User: What chemical problem does this site on bacterial 3-hydroxylacyl-ACP dehydratase pose for a minibinder?

The target sequence is MPSQVLSLKRPVAELIPHRGSMHLVDNILWFETDRIRGEVSAIIREGGPYFGRLGFESHWLIELSAQASAAIYRMARHSPGDAPSNGYLISVRQFEMPSAREIVPGDELIIAIEFEMESTPLGQSRCEVTLEGEIVGRGELTFLLEA

The starting binder is ERKITENDDDVTIKIEIDGDPNLDPNGPLTIDVDLEIDEDGNIIADITITRKGKSLTFKVTVPAANSVIYSPDGVSAFTQVLTKVFRVLRKFFR

Co-folded model of the target and the binder:
């Protein structure tokens, strides 16, 4: 089956159930259905929930990666007319945050997602988060997927 | 090598900590998490945070009555657990 690379800027809100202050990723930049992979953009908002007293709290990169994973998965597997459904994050493996770079409001994160295994009810995604080409987070997420 | 049991002031949860609490959570880190639900619906999270070859292990139990985590919109559930873990870590790092 040939892979299809689609370049689009589609609002993630149409694809995942998160709303309000917990809707943290913005657009799918591109995706492939064959390998279930793509990139998602997230603009860091002033006053966003990921800020604590000492600035951006890097464990929020896991949440951003999870939302991006859900968006790419649904885009690749979405049936027309279906309501958004959830996968539940059940493990995080080797999520590295190798950069001490400060993430500030206005920064645009690019979240690269590739699902390495889809074996219902499990989905396993590899994630890489970059800021201006520098890796700020990467790891592997395992989801329990709704059928 | 310390074992500390913590209760979160917003929710009754049990946090057991093993390792050096002086680990700086704002520098380069590696995080590993395993989450399961026990027979009573409680969430059991095993969290290992590693920095410069040193690690700190958290065992977090969230009672089912206090869990928001497995709702249909619950992708953020890990983030809520992790935020509580980092809040505890920052109390001891300071």
């Amino acid at each position: 089956m040939p892979s299809q690379v689609l370049s689009l800027k589609r609002p993630v809100a149409e694809l995942i159930p998160h709303r309000g202050s917990m809707h943290l990723v913005d657009n799918i930049l591109w995706f492939e259905t064959d390998r279930i992979r793509g990139e998602v953009s997230a603009i860091i908002r002033e006053g966003g929930p990921y800020f604590g007293r000492l600035g951006f709290e890097s464990h929020w990169l896991i949440e951003l990666s999870a939302q991006a994973s859900a968006a790419i998965y649904r885009m690749a597997r979405h049936s027309p007319g279906d309501a958004p459904s959830n996968g539940y994050l059940i493990s995080v493996r080797q999520f590295e945050m190798p950069s001490a770079r400060e993430i500030v409001p206005g920064d645009e994160l690019i979240i690269a997602i590739e699902f390495e295994m889809e074996s219902t009810p499990l989905g396993q995604s590899r994630c890489e988060v970059t800021l201006e080409g520098e890796i700020v987070g990467r790891g592997e997420l395992t989801f329990l997927l709704e059928a | 090598e310390r074992k500390i049991t913590e209760n979160d002031d917003d929710v009754t949860i049990k946090i057991e900590i093993d390792g050096d609490p002086n680990l700086d959570p704002n520098g380069p880190l590696t995080i590993d998490v395993d989450l399961e639900i026990d027979e009573d619906g409680n969430i059991i999270a095993d969290i290992t945070i590693t920095r410069k070859g040193k690690s700190l292990t958290f065992k977090v139990t969230v009672p089912a009555a206090n869990s928001v985590i497995y709702s249909p919109d619950g992708v953020s559930a890990f983030t809520q657990v992790l935020t509580k873990v980092f809040r505890v870590l920052r109390k001891f790092f300071r």

Expert: It offers an exposed strand edge, which needs backbone hydrogen bonds, beside a helix that mixes greasy and polar side chains. The binder pairs its strand at 29–35 with target residues 90–97 and lays its helix against target H59, W60 and E63. All structures and outcomes here are computed, not measured.

User: Binder L82 rests against target H59. What does L82M do?

Expert: The variant ranks level with the start, which remains the reference. Methionine keeps that contact, suggesting that another similarly sized nonpolar side chain can serve.

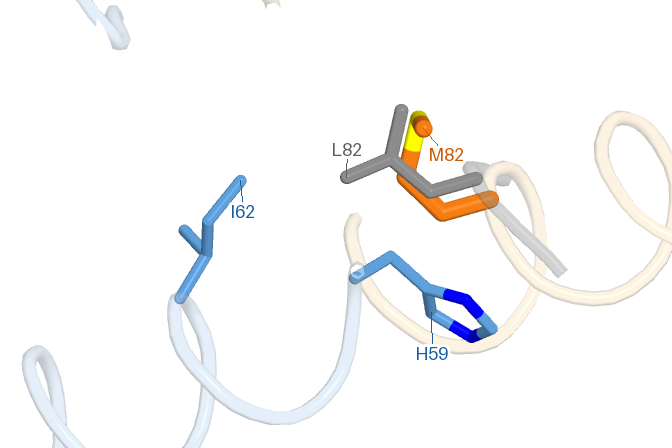
L82M beside target H59 and I62, with the old side chain gray, the new one orange and target residues blue. In every panel, a dashed line is a polar contact in that particular model; some don't hold up in repeat predictions, and the text doesn't count them.

User: What about F78W with T79H? F78 touches target L89 and I90, while T79 touches target W60 and hydrogen-bonds to E63.

Expert: Predicted affinity falls. W78 keeps only L89, and H79 touches target M22 and W60 but lacks the E63 bond. Binder L82 also loses target H59. The larger rings may fit poorly, though neither can be blamed alone.

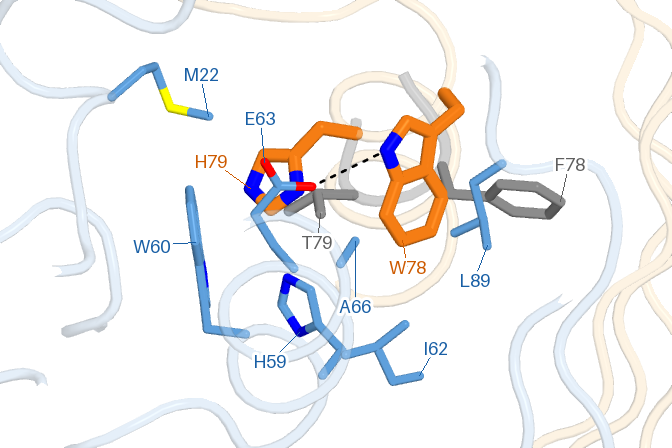
F78W and T79H with target M22, H59, W60, I62, E63, A66 and L89.

User: D73 only grazes target P17, H18 and N86. How does D73R fare?

Expert: It scores about the same as the reference. Arginine finds no lasting partner, which probably explains why reversing the charge matters little.

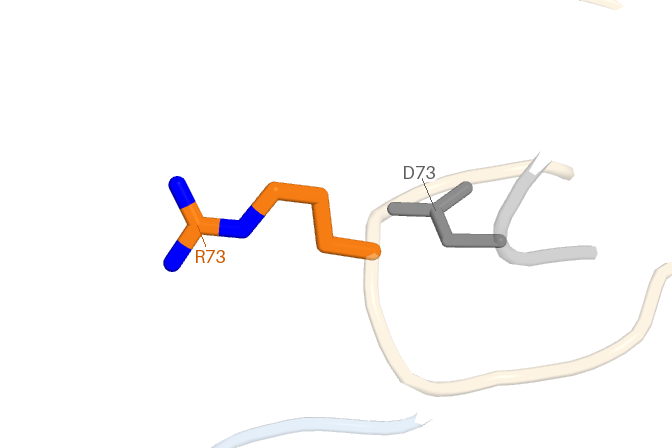
D73R, with the old binder overlaid on the new pose and no target residue near enough to draw.

User: And P25V with L82R? P25 has no stable target contact, and L82 meets target H59.

Expert: The pair ranks lower. The model cannot place this binder reliably, so new contacts are unknown. A charge at 82 may be costly, but losing the proline could also matter.

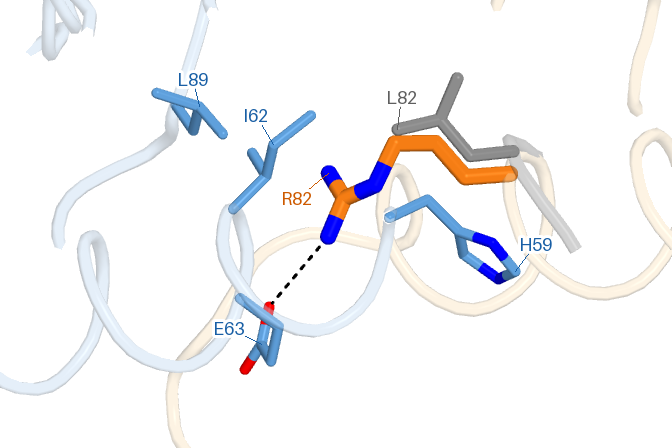
L82R with target H59, I62, E63 and L89.

User: V75 touches target H18 and A66, and T83 hydrogen-bonds to target H59. What comes of V75I with T83N?

Expert: Predicted affinity is essentially unchanged, so neither is kept. I75 adds target E63 and N83 preserves the H59 bond, while binder L35 loses its packing against target I90. Gains and losses may cancel.

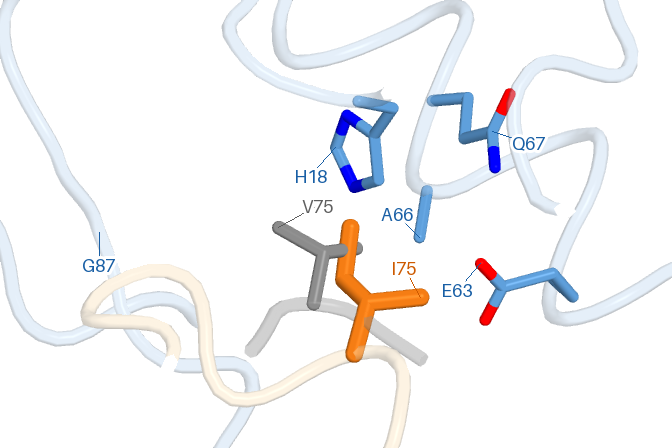
V75I with target H18, E63, A66, Q67 and G87.

User: How about F78I with F86Y? F78 lies against target L89 and I90, and F86 against target H59.

Expert: This variant ranks higher and becomes the reference. I78 touches the whole target stretch from L89 to V92, while Y86 keeps H59 and adds a hydrogen bond to target S58. Binder D34 gains a hydrogen bond to target S91, the backbone of binder S76 gains one to target E63, and binder V75 reaches target W60. A compact branched side chain and an added hydroxyl may seat the helix better, but their shares cannot be separated.

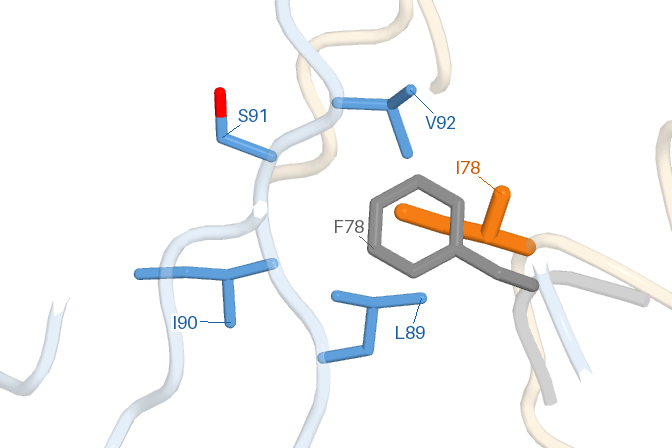
F78I with target L89, I90, S91 and V92.

User: L82 still contacts target H59. What happens with L82S?

Expert: Predicted affinity falls sharply, and no dependable pose emerges. Since methionine is tolerated, position 82 seems to need nonpolar bulk that serine cannot supply.

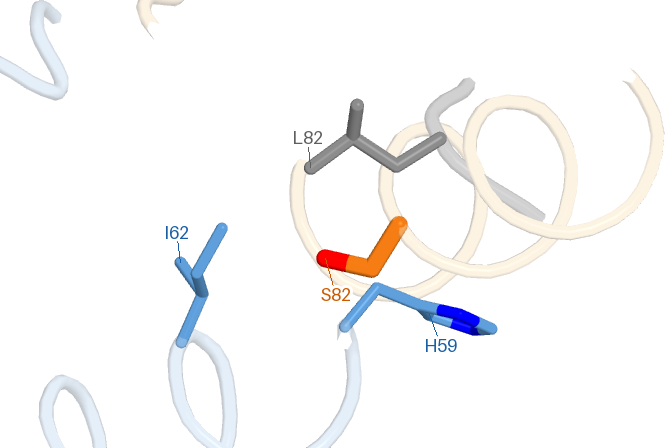
L82S with target H59 and I62.

User: And L82P with R90L? Besides L82's contact with target H59, R90 touches target L54 and forms a salt bridge with E57.

Expert: The variant scores far below the reference, and its placement is uncertain. Proline probably disrupts the binder's helix, although R90L may contribute.

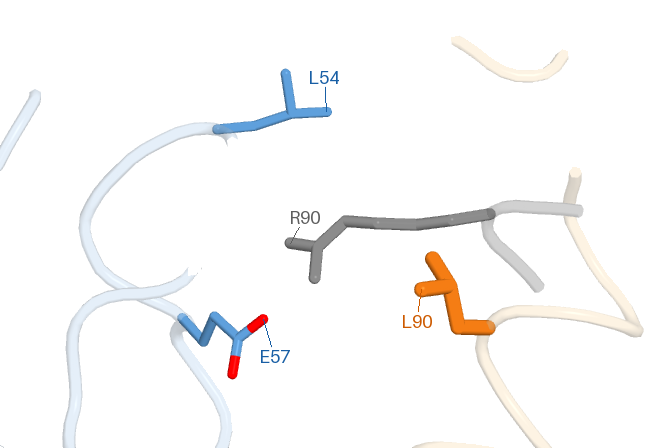
R90L with target L54 and E57, the variant overlaid on the earlier design's pose.

User: What does I69F with R90H do? I69 makes no consistent target contact, and R90 has target L54 and E57.

Expert: The combination is computed to be favorable, and both mutations enter the reference. F69 has no regular target partner either, and H90 keeps L54 without the salt bridge. The contacts do not explain the gain, but that charge pair appears dispensable.

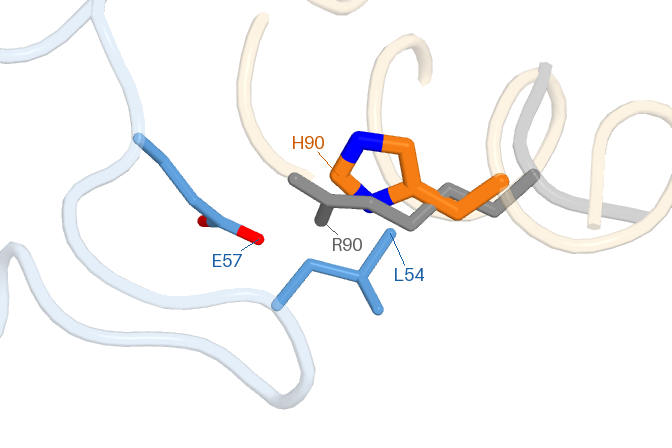
R90H with target L54 and E57.

User: V75 now sits against target M22, W60 and E63. What about V75I alone?

Expert: It is expected to enhance affinity and is carried forward. Isoleucine touches the same residues, so its extra carbon probably fills the space more snugly. The earlier neutral result came with T83N and different surroundings, either of which could mask a benefit.

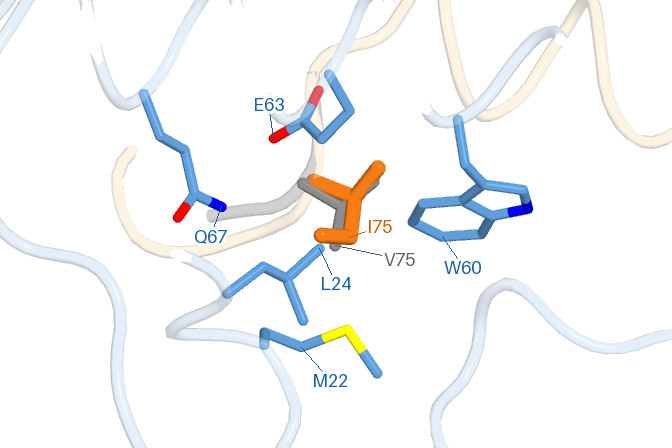
V75I with target M22, L24, W60, E63 and Q67.

User: V33 pairs its backbone with target V92 and packs against it. How does V33N compare?

Expert: It ranks far lower. N33 retains both contacts and adds a backbone hydrogen bond to target R93, and binder F69 reaches target Y88, so lost contacts are not the explanation. Asparagine suits strands less well than valine, and burying its amide is probably costly.

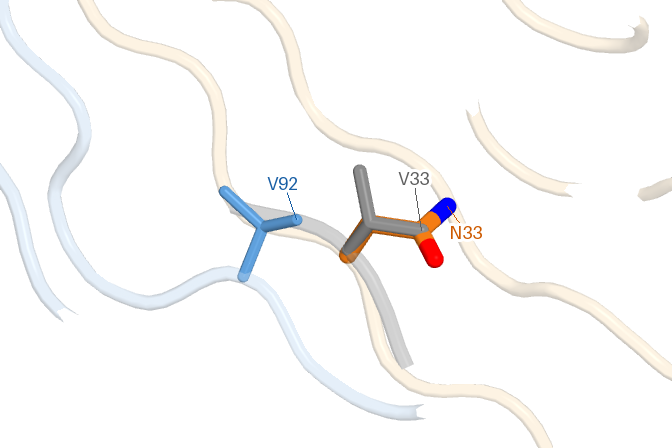
V33N with target V92.

User: T83 hydrogen-bonds to target H59. What is the effect of T83S?

Expert: The mutation is expected to reduce affinity. Serine still makes the bond, so the contacts offer no clear reason. It may simply fill less space than threonine or asparagine.

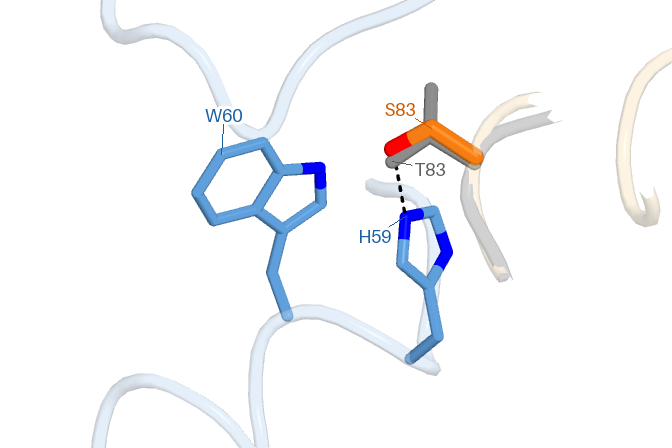
T83S with target H59 and W60.

User: And T83N with Y86T? Both original residues contact target H59, and Y86 also hydrogen-bonds to target S58.

Expert: Predicted affinity falls steeply. N83 bonds to target H59 and W60 and packs against the latter, and binder I31 gains H59. T86 still touches H59 but loses S58. Removing tyrosine's ring and reach is the likelier cause, since T83N appears in an earlier neutral pair, though neither mutation is isolated.

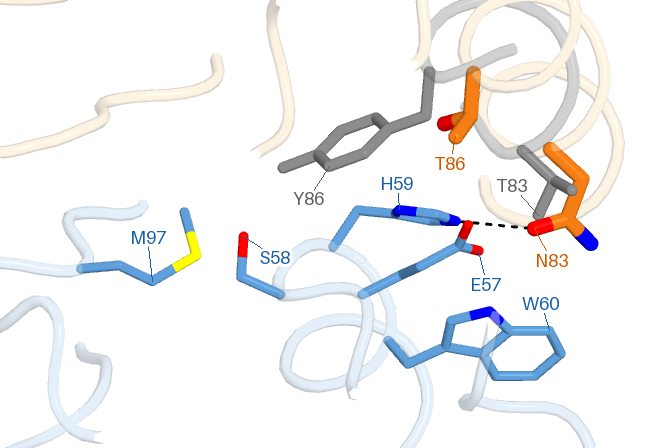
Y86T and T83N with target E57, S58, H59, W60 and M97.

User: P28 touches target P98, and H90 touches target L54. What follows from P28V with H90R?

Expert: The pair is computed to be strongly unfavorable. Both contacts survive, and R90 restores the salt bridge to target E57, which evidently cannot rescue the variant. Proline may help shape the loop entering the binder's strand, or histidine may suit position 90 better.

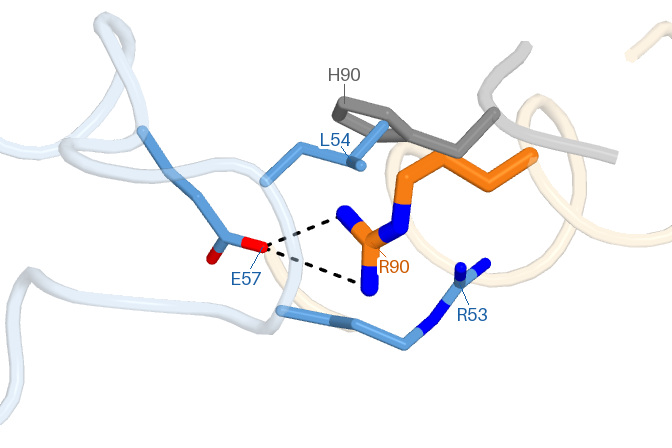
H90R with target R53, L54 and E57.

User: I31 packs against target I62 and M97 and pairs its backbone with F95. What does I31K do?

Expert: It scores below the reference. The binder shifts: K31 pairs with target M97, and binder L29 moves from M97 to target S99. Binder T30 trades target Q94 for P98, which binder P28 loses, and binder V33 takes over target I62. The strand probably slips to keep lysine's charge out of a greasy patch.

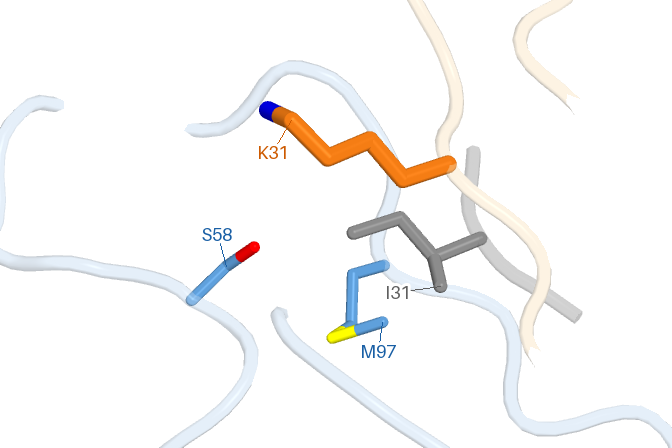
I31K with target S58 and M97, the old binder overlaid on the new pose.

User: Which design comes out best overall?

Expert: The one carrying I69F, V75I, F78I, F86Y and R90H. It ranks far higher than the start, and its interface is modelled with confidence.

Its sequence is ERKITENDDDVTIKIEIDGDPNLDPNGPLTIDVDLEIDEDGNIIADITITRKGKSLTFKVTVPAANSVFYSPDGISAITQVLTKVYRVLHKFFR

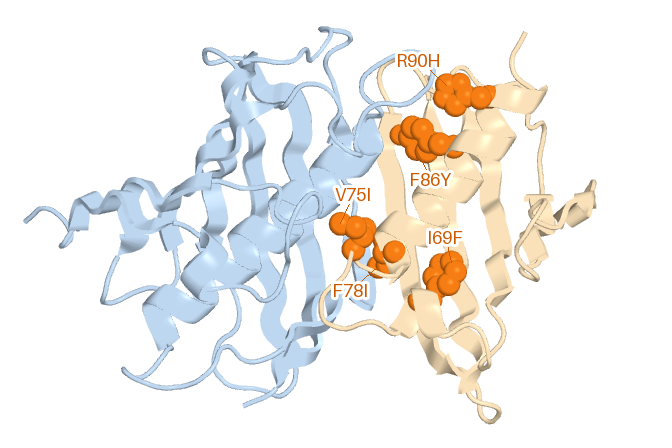
The final complex, with the target pale blue, the binder pale orange and side chains that differ from the start as orange spheres.

User: So what does this target want from a binder?

Expert: The predictions favor a strand whose residues 29, 31, 33 and 35 pair with target M97, F95, V92 and I90, with branched nonpolar side chains at 31 and 33. They favor isoleucine at 75 against target M22, W60 and E63, and leucine or methionine at 82 against target H59. Threonines at 79 and 83 supply hydrogen bonds to target E63 and H59.

With support only from paired mutations, they also favor isoleucine at 78 along the target strand, tyrosine at 86 reaching target S58, histidine at 90 against target L54, and keeping P28.

They disfavor polar or charged replacements at 31, 33 and 82, serine at 83, and probably proline within the helix, larger rings at 78 and 79, or a small residue at 86. An added hydrogen bond or salt bridge does not by itself raise predicted affinity at this site.